# A minibinder against a Clostridium tetratricopeptide repeat protein

The binder covers a patch of helices and loops on a Clostridium tetratricopeptide repeat protein, where acidic and basic side chains mix with aromatic and aliphatic ones.

Target sequence: MRIFNFLKKKPTESFSIDQNFDDDQQTYTDNICIDEENGYEANKKAMAFEKNGNIEKAIELYEESINYNFDGNGPYDRLAILYRKQKDYKNEIRVLNKAIDVFSYLETNSPRKDVPIKLNKFKERLSKAIELQKNNITE

Starting binder, 77 residues: MMTKEERYQRILEIIKELAKEYQQDYLKDPEEVRASIETVADMLPPDASPEFVAESFFFYLAFAGESVFKKLIGKLQ

Co-folded model of the target and the binder:
Amino acid sequence: MRIFNFLKKKPTESFSIDQNFDDDQQTYTDNICIDEENGYEANKKAMAFEKNGNIEKAIELYEESINYNFDGNGPYDRLAILYRKQKDYKNEIRVLNKAIDVFSYLETNSPRKDVPIKLNKFKERLSKAIELQKNNITE
Amino acid sequence: MMTKEERYQRILEIIKELAKEYQQDYLKDPEEVRASIETVADMLPPDASPEFVAESFFFYLAFAGESVFKKLIGKLQ
């Protein structure tokens, strides 16, 4: 069975997860409450808008995804890249701090081997963004 | 039977082929790529084919977090 055909769906077609979020157990440790399905749906829509060239809408939906504390790195990466392209270092720094908060929680609460590496990458990108902000007299 | 390193190299080879179709820049950091492949493989049955691991890698990296990934893999089995 090829998961790949699933990945080739049209941007406007929503993959519906027909499971209810069921729980009081969504992650009250350290006050990070991860809403995985809503984060996934927002990220999926954002990627579709970005591919279609609607960067403003894509940013809105990526921001929605990270507000759900989404546990995948994608929307954090995309937002940081898009804000860097705009030389919007304030928002890039904010997004990277958000990624660090979520992935610091995951480092303690998830067995994912890629979390420590991704967390360190976010920290490195944050340091660079702060440096660029301080040194950038023009936008 | 493949060694662990031979299996990893086969998975990586397939990922490089698939990357041509998806235009993803997730292959920039070899250390991150290896950790992500291992993370995906850990969530799949031990006998999952290299092809299935490679396809799951892109789904995990682009679209899903851990919980959504596990729910969808459960539907595929």

The patch includes the target's helical stretch from Glu36 to Met47, its loop around Asp71, and its loop and helix from Ser110 to Lys121. All structures here are predicted, and the outcomes are computed from them rather than measured. Each candidate carries replacements in the template, the best binder so far, and is compared with it.

## Helix 3 and its neighbours

Is arginine in place of Glu55 a predicted upgrade?

Result: No, more of a sidegrade, so the template stays. Glu55 forms a salt bridge with target Arg2 and rests against target Phe4. Arginine finds no lasting partner, which suggests these contacts are dispensable, although a new hydrogen bond from binder Ser36 to target Asp114 may compensate.

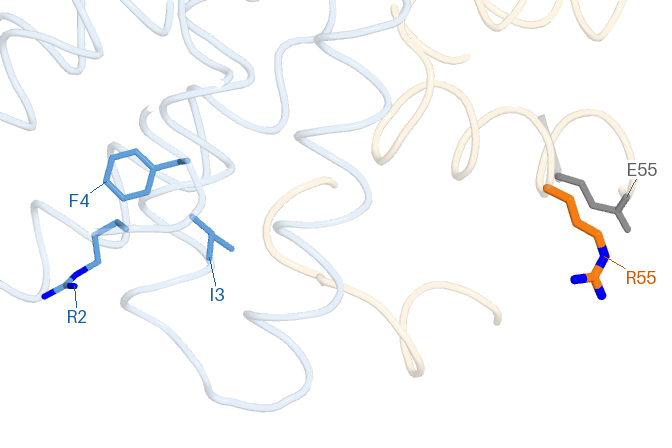
Arginine (orange) in place of Glu55 (gray), with target Arg2, Ile3 and Phe4 in blue. The close-ups each come from a single predicted structure, whose polar contacts are dashed; the text follows the consensus of the predictions, so the two can differ.

Does tyrosine in place of Phe63 compromise predicted recognition of the target?

Result: No, predicted recognition improves, and this candidate becomes the template. Both rings lie against target Lys44 and Met47, with a backbone hydrogen bond to target Asn43, while contact with target Tyr40 drops away. The hydroxyl may suit a partly exposed site, but no new bond explains the gain.

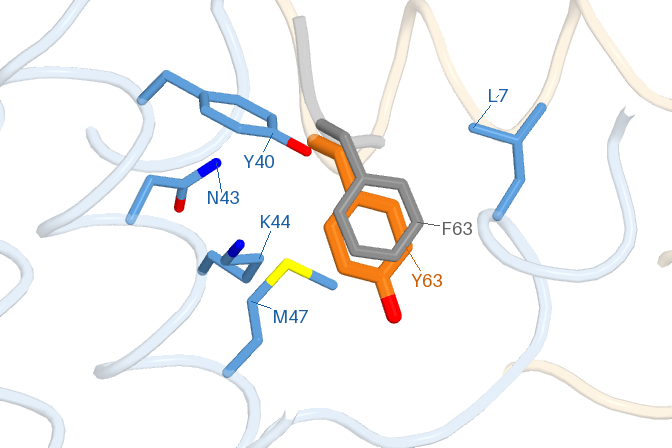
Tyrosine in place of Phe63, with target Tyr40, Asn43, Lys44 and Met47.

Briefly, what do aspartate in place of Glu31, serine in place of Asp42 and leucine in place of Ala64 do to predicted binding?

Result: They impair it severely, leaving no reliable pose. In the template, Glu31 meets target Ile117, Asp42 pairs with target Lys113, and Ala64 grazes target Tyr40 and Phe70. Lost contacts or crowding by leucine could each contribute.

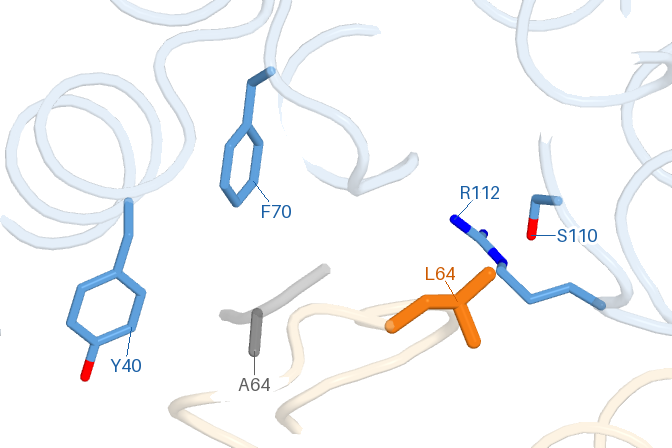
Leucine in place of Ala64, overlaid on the earlier pose, with target Tyr40, Phe70, Ser110 and Arg112.

What impact does phenylalanine in place of Leu61 have on computed binding strength?

Result: It decreases sharply, and the binder cannot be placed with confidence. Leu61 only brushes target Asn73, Gly74 and Lys118, which does not explain so large a loss.

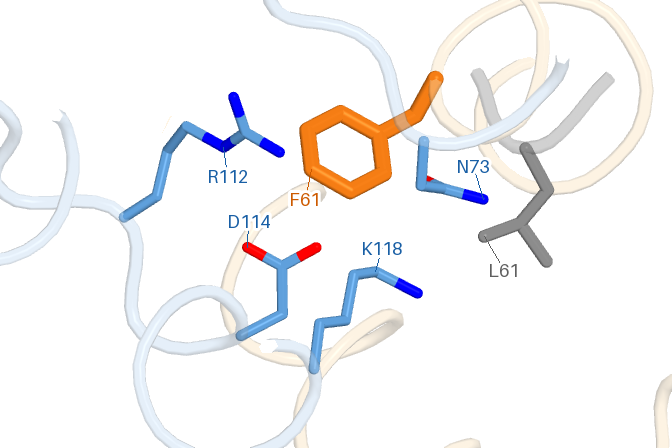
Phenylalanine in place of Leu61, overlaid on the earlier pose, with target Asn73, Arg112, Asp114 and Lys118.

## Polar contacts and the periphery

Are glutamate in place of Asp29, leucine in place of Glu66 and glycine in place of Ser67 an upgrade over the template?

Result: No, they are a large predicted downgrade, with no dependable complex. In the template, Asp29 pairs with target Lys121, Glu66 hydrogen-bonds to target Ser110 and lies against Arg112, and Ser67 bonds to target Asp71. This candidate cannot separate the three effects.

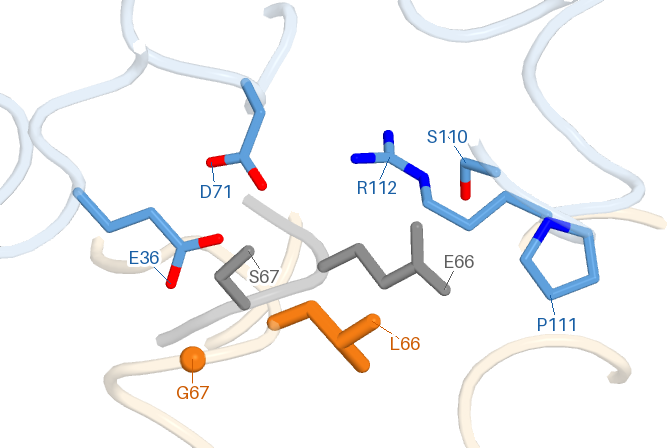
Leucine in place of Glu66 and glycine in place of Ser67, with target Glu36, Asp71, Ser110 and Arg112.

Is the candidate with isoleucine in place of Asp42 expected to keep, gain or lose binding?

Result: It is expected to lose binding. Asp42, on helix 2, forms a salt bridge with target Lys113. Uncharged isoleucine makes no steady contact, so the missing charge pair is the likely cause.

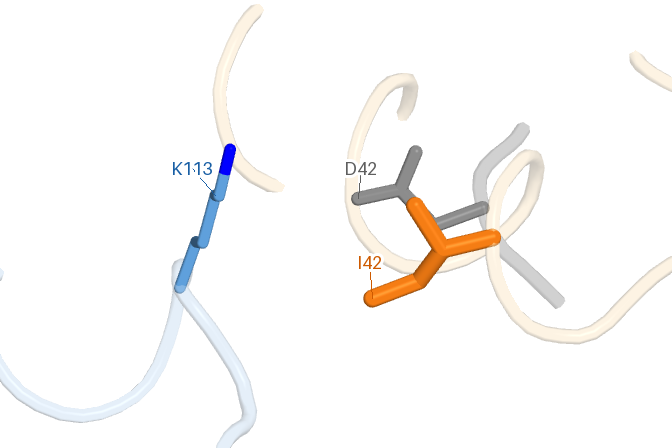
Isoleucine in place of Asp42, with target Lys113.

Is phenylalanine in place of Glu51 an upgrade?

Result: No, a predicted downgrade. Neither side chain at this helix 3 position holds on to the target, so the contacts leave the loss unexplained.

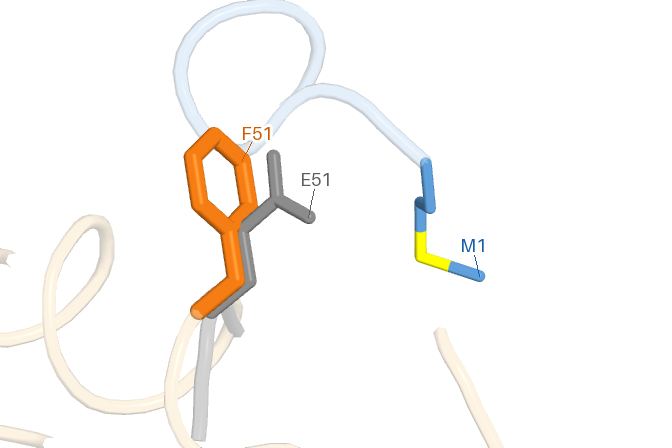
Phenylalanine in place of Glu51, with target Met1.

Does proline in place of Gln24 compromise recognition?

Result: Yes, modelled recognition suffers. Gln24 sits in a loop and skims target Arg78, a contact that proline lacks. Proline's rigid backbone may also suit the loop poorly.

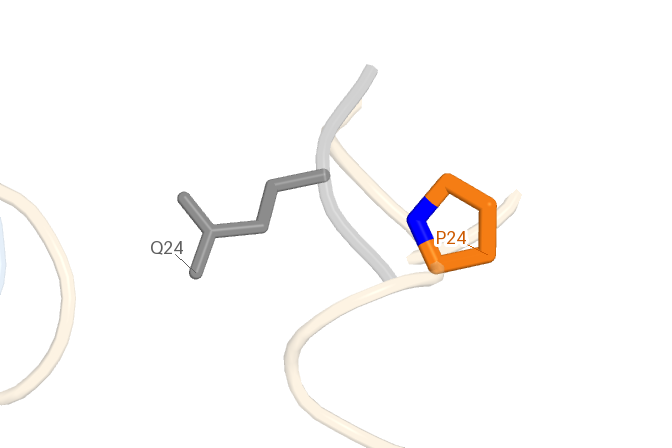
Proline in place of Gln24, with the old binder overlaid on the new pose and no target residue near enough to draw.

In brief, how do tyrosine in place of Gln24, glutamine in place of Glu31 and arginine in place of Val68 affect predicted binding?

Result: They impair it greatly, and no convincing pose emerges. Val68, on helix 4, nestles against target Glu36 and Tyr40, where a long arginine may not fit. The changes near target Arg78 and Ile117 could also matter.

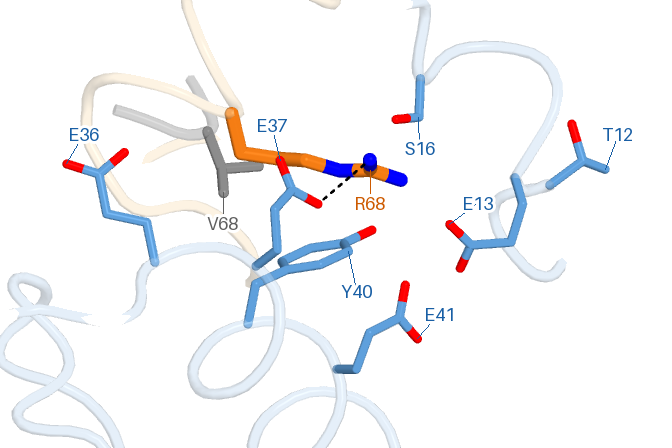
Arginine in place of Val68, with target Glu36, Glu37, Tyr40 and Glu41.

## Around the turn from helix 3 to helix 4

What impact does arginine in place of Gly65 have on binding strength?

Result: Predicted strength falls steeply. Gly65 lies just against the target loop from Phe70 to Gly72, probably with little room for a side chain. With arginine the binder shifts, Tyr63 loses its bond to target Asn43, and Glu66 leaves target Ser110 and Arg112.

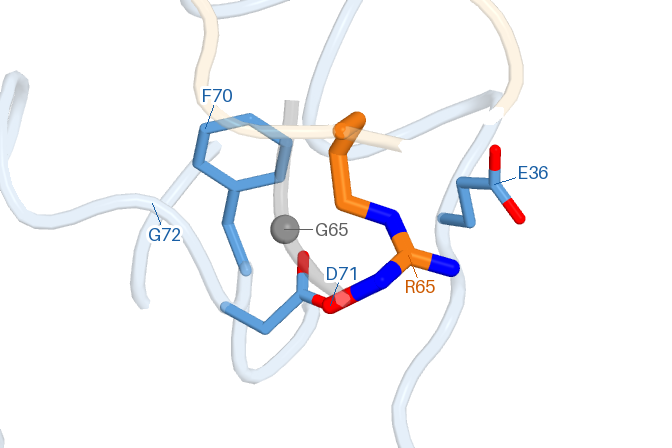
Arginine in place of Gly65, with target Glu36, Phe70, Asp71 and Gly72.

Are leucine in place of Glu31, threonine in place of Ala62 and asparagine in place of Ser67 an upgrade over the template?

Result: No, they are a computed downgrade. Leu31 scarcely reaches target Ile117, Thr62 keeps the backbone bond to target Asn43, and Asn67 bonds to target Glu36 instead of Asp71. Looser packing or the switch of partner may be responsible.

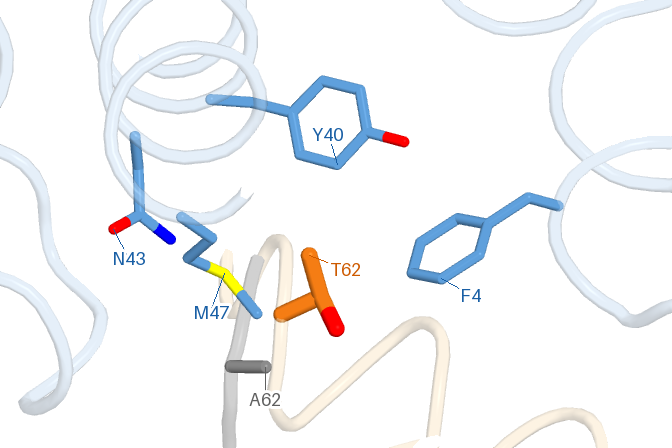
Threonine in place of Ala62, with target Tyr40, Asn43 and Met47.

With phenylalanine in place of each of Tyr60, Lys71 and Leu72, is the binder expected to keep, gain or lose binding?

Result: A loss is expected. Phe60 cannot make tyrosine's hydrogen bonds to target Arg112 and Asp114, and Phe71 gives up salt bridges to target Glu36 and Glu37. New packing, of Phe71 against target Phe15 and Phe72 against target Phe6, Leu7 and Pro11, apparently fails to compensate.

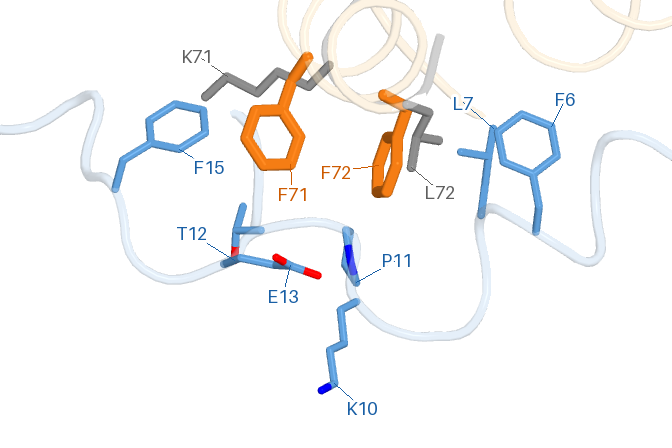
Phenylalanine in place of Lys71 and Leu72, with target Phe6, Leu7, Pro11 and Phe15.

Is aspartate in place of Ser67 an upgrade?

Result: No, a large predicted downgrade, without a trustworthy pose. Ser67 touches target Glu36 and hydrogen-bonds to target Asp71, so a negative charge here is probably repelled by both.

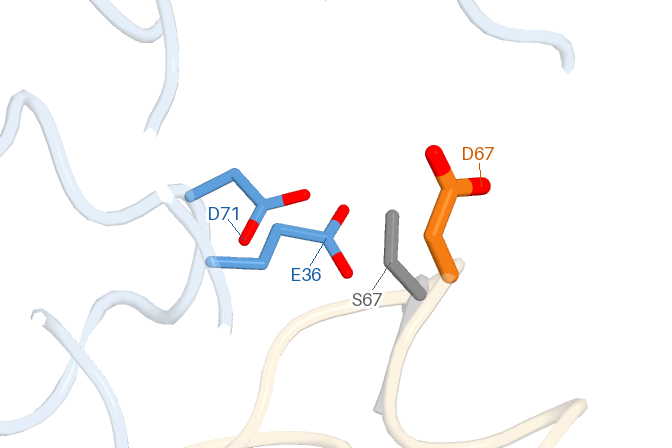
Aspartate in place of Ser67, with target Glu36 and Asp71.

Does glycine in place of Leu72 compromise recognition?

Result: Yes, predicted recognition is compromised. Leu72 only grazes target Phe6, yet with glycine the pose moves and Tyr63 loses its bond to target Asn43. Glycine within helix 4 may destabilize it.

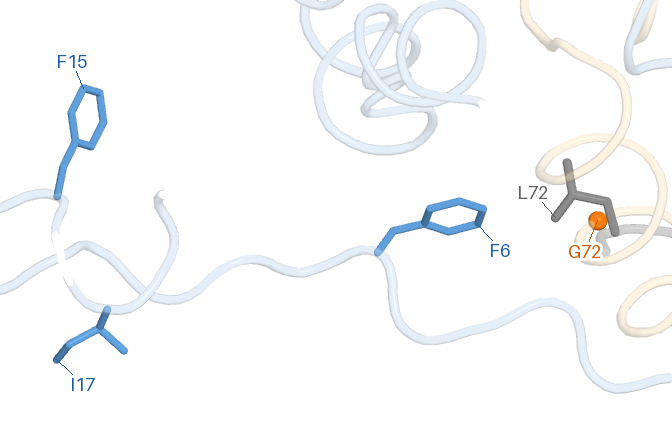
Glycine in place of Leu72, with target Phe6, Phe15 and Ile17.

Briefly, what does glycine in place of Ser67 do to predicted binding?

Result: It improves it, and this candidate becomes the template. Glycine keeps the backbone bond to target Asp71 while shedding serine's side-chain bond and its contact with target Glu36. A minimal residue may fit best between these acids. The earlier loss with Gly67 therefore probably involves Glu29, Leu66 or both.

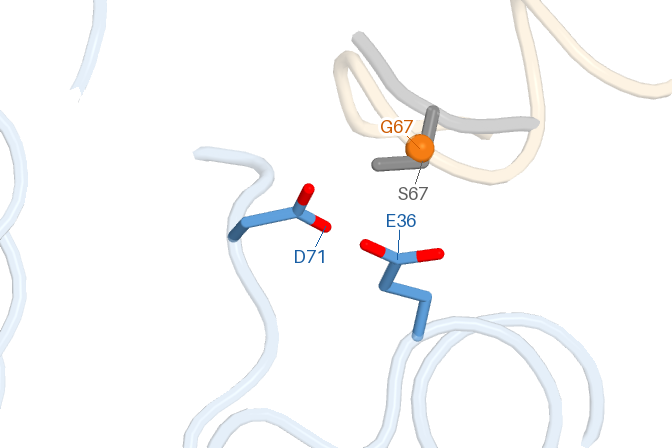
Glycine in place of Ser67, with target Glu36 and Asp71.

What impact do threonine in place of Ser36, leucine in place of Ala62 and arginine in place of Leu72 have on binding strength?

Result: Computed strength increases, and all three join the template. Thr36 hydrogen-bonds to target Lys118, which serine only brushes. Leu62 retains alanine's contacts with target Asn43 and Met47, and Arg72 gives a previously idle position a salt bridge to target Glu37. The credit belongs to the set.

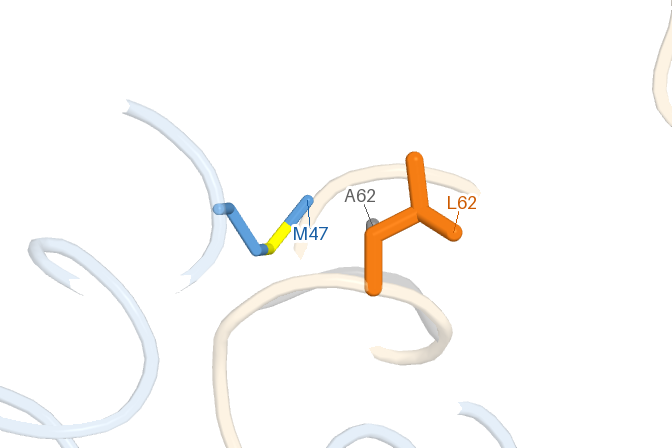
Leucine in place of Ala62, with target Met47.

Is tyrosine in place of Leu61 an upgrade over the template?

Result: No, it is a predicted sideways move, and leucine stays. Tyrosine keeps the backbone bond to target Asn73 and adds packing there and against target Lys118, while binder Tyr60 loses packing against target Arg112. Ring size alone thus seems not to explain phenylalanine's result, though the template has since changed.

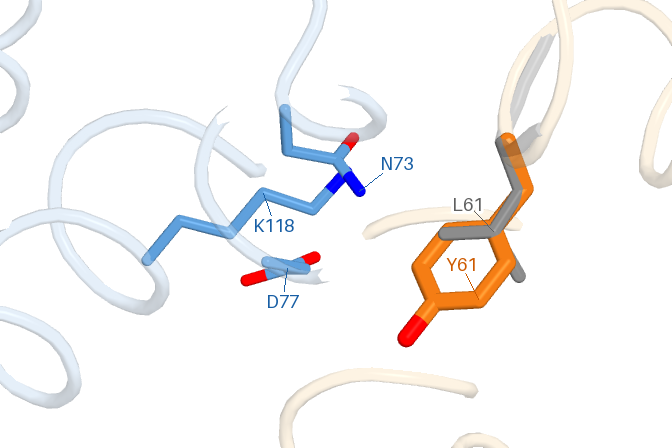
Tyrosine in place of Leu61, with target Asn73, Asp77 and Lys118.

## The whole interface

The best design carries Thr36, Leu62, Tyr63, Gly67 and Arg72, and its predicted binding ranks far above that of the start.

Final sequence: MMTKEERYQRILEIIKELAKEYQQDYLKDPEEVRATIETVADMLPPDASPEFVAESFFFYLLYAGEGVFKKRIGKLQ

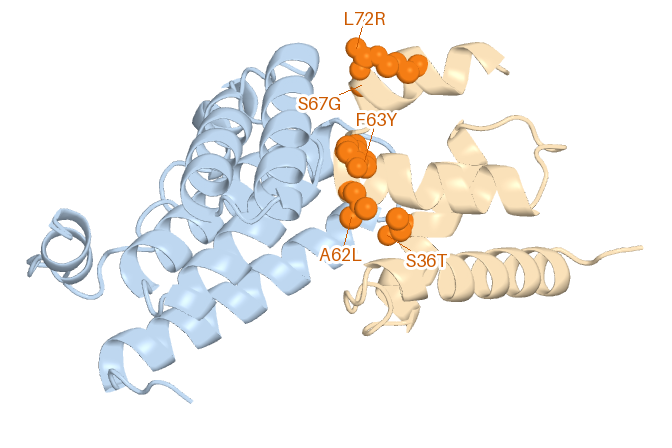
The final complex, with the target pale blue, the binder pale orange and side chains that differ from the start as orange spheres.

The predictions favor aromatic and aliphatic side chains at binder positions 59, 62, 63 and 68, covering the target helix around Tyr40 and Met47, with tyrosine preferred to phenylalanine at 63. They favor glycine at 65 and 67, beside the target's Asp71 loop.

Around this centre, they favor complementary polar groups. Binder Asp29, Asp42 and Glu66 meet target Lys121, Lys113 and Arg112, respectively, and binder Lys71 and Arg72 meet target Glu37. Binder Thr39 and Tyr60 hydrogen-bond to target Asp114, and Thr36 to target Lys118. Of these polar residues, only Asp42 has its contribution tested alone.

The predictions disfavor an acid at binder position 67, a bulky arginine at 65, loss of the charge at 42, proline at 24 and glycine at 72, as well as phenylalanine at 51 or 61, for reasons the contacts do not reveal.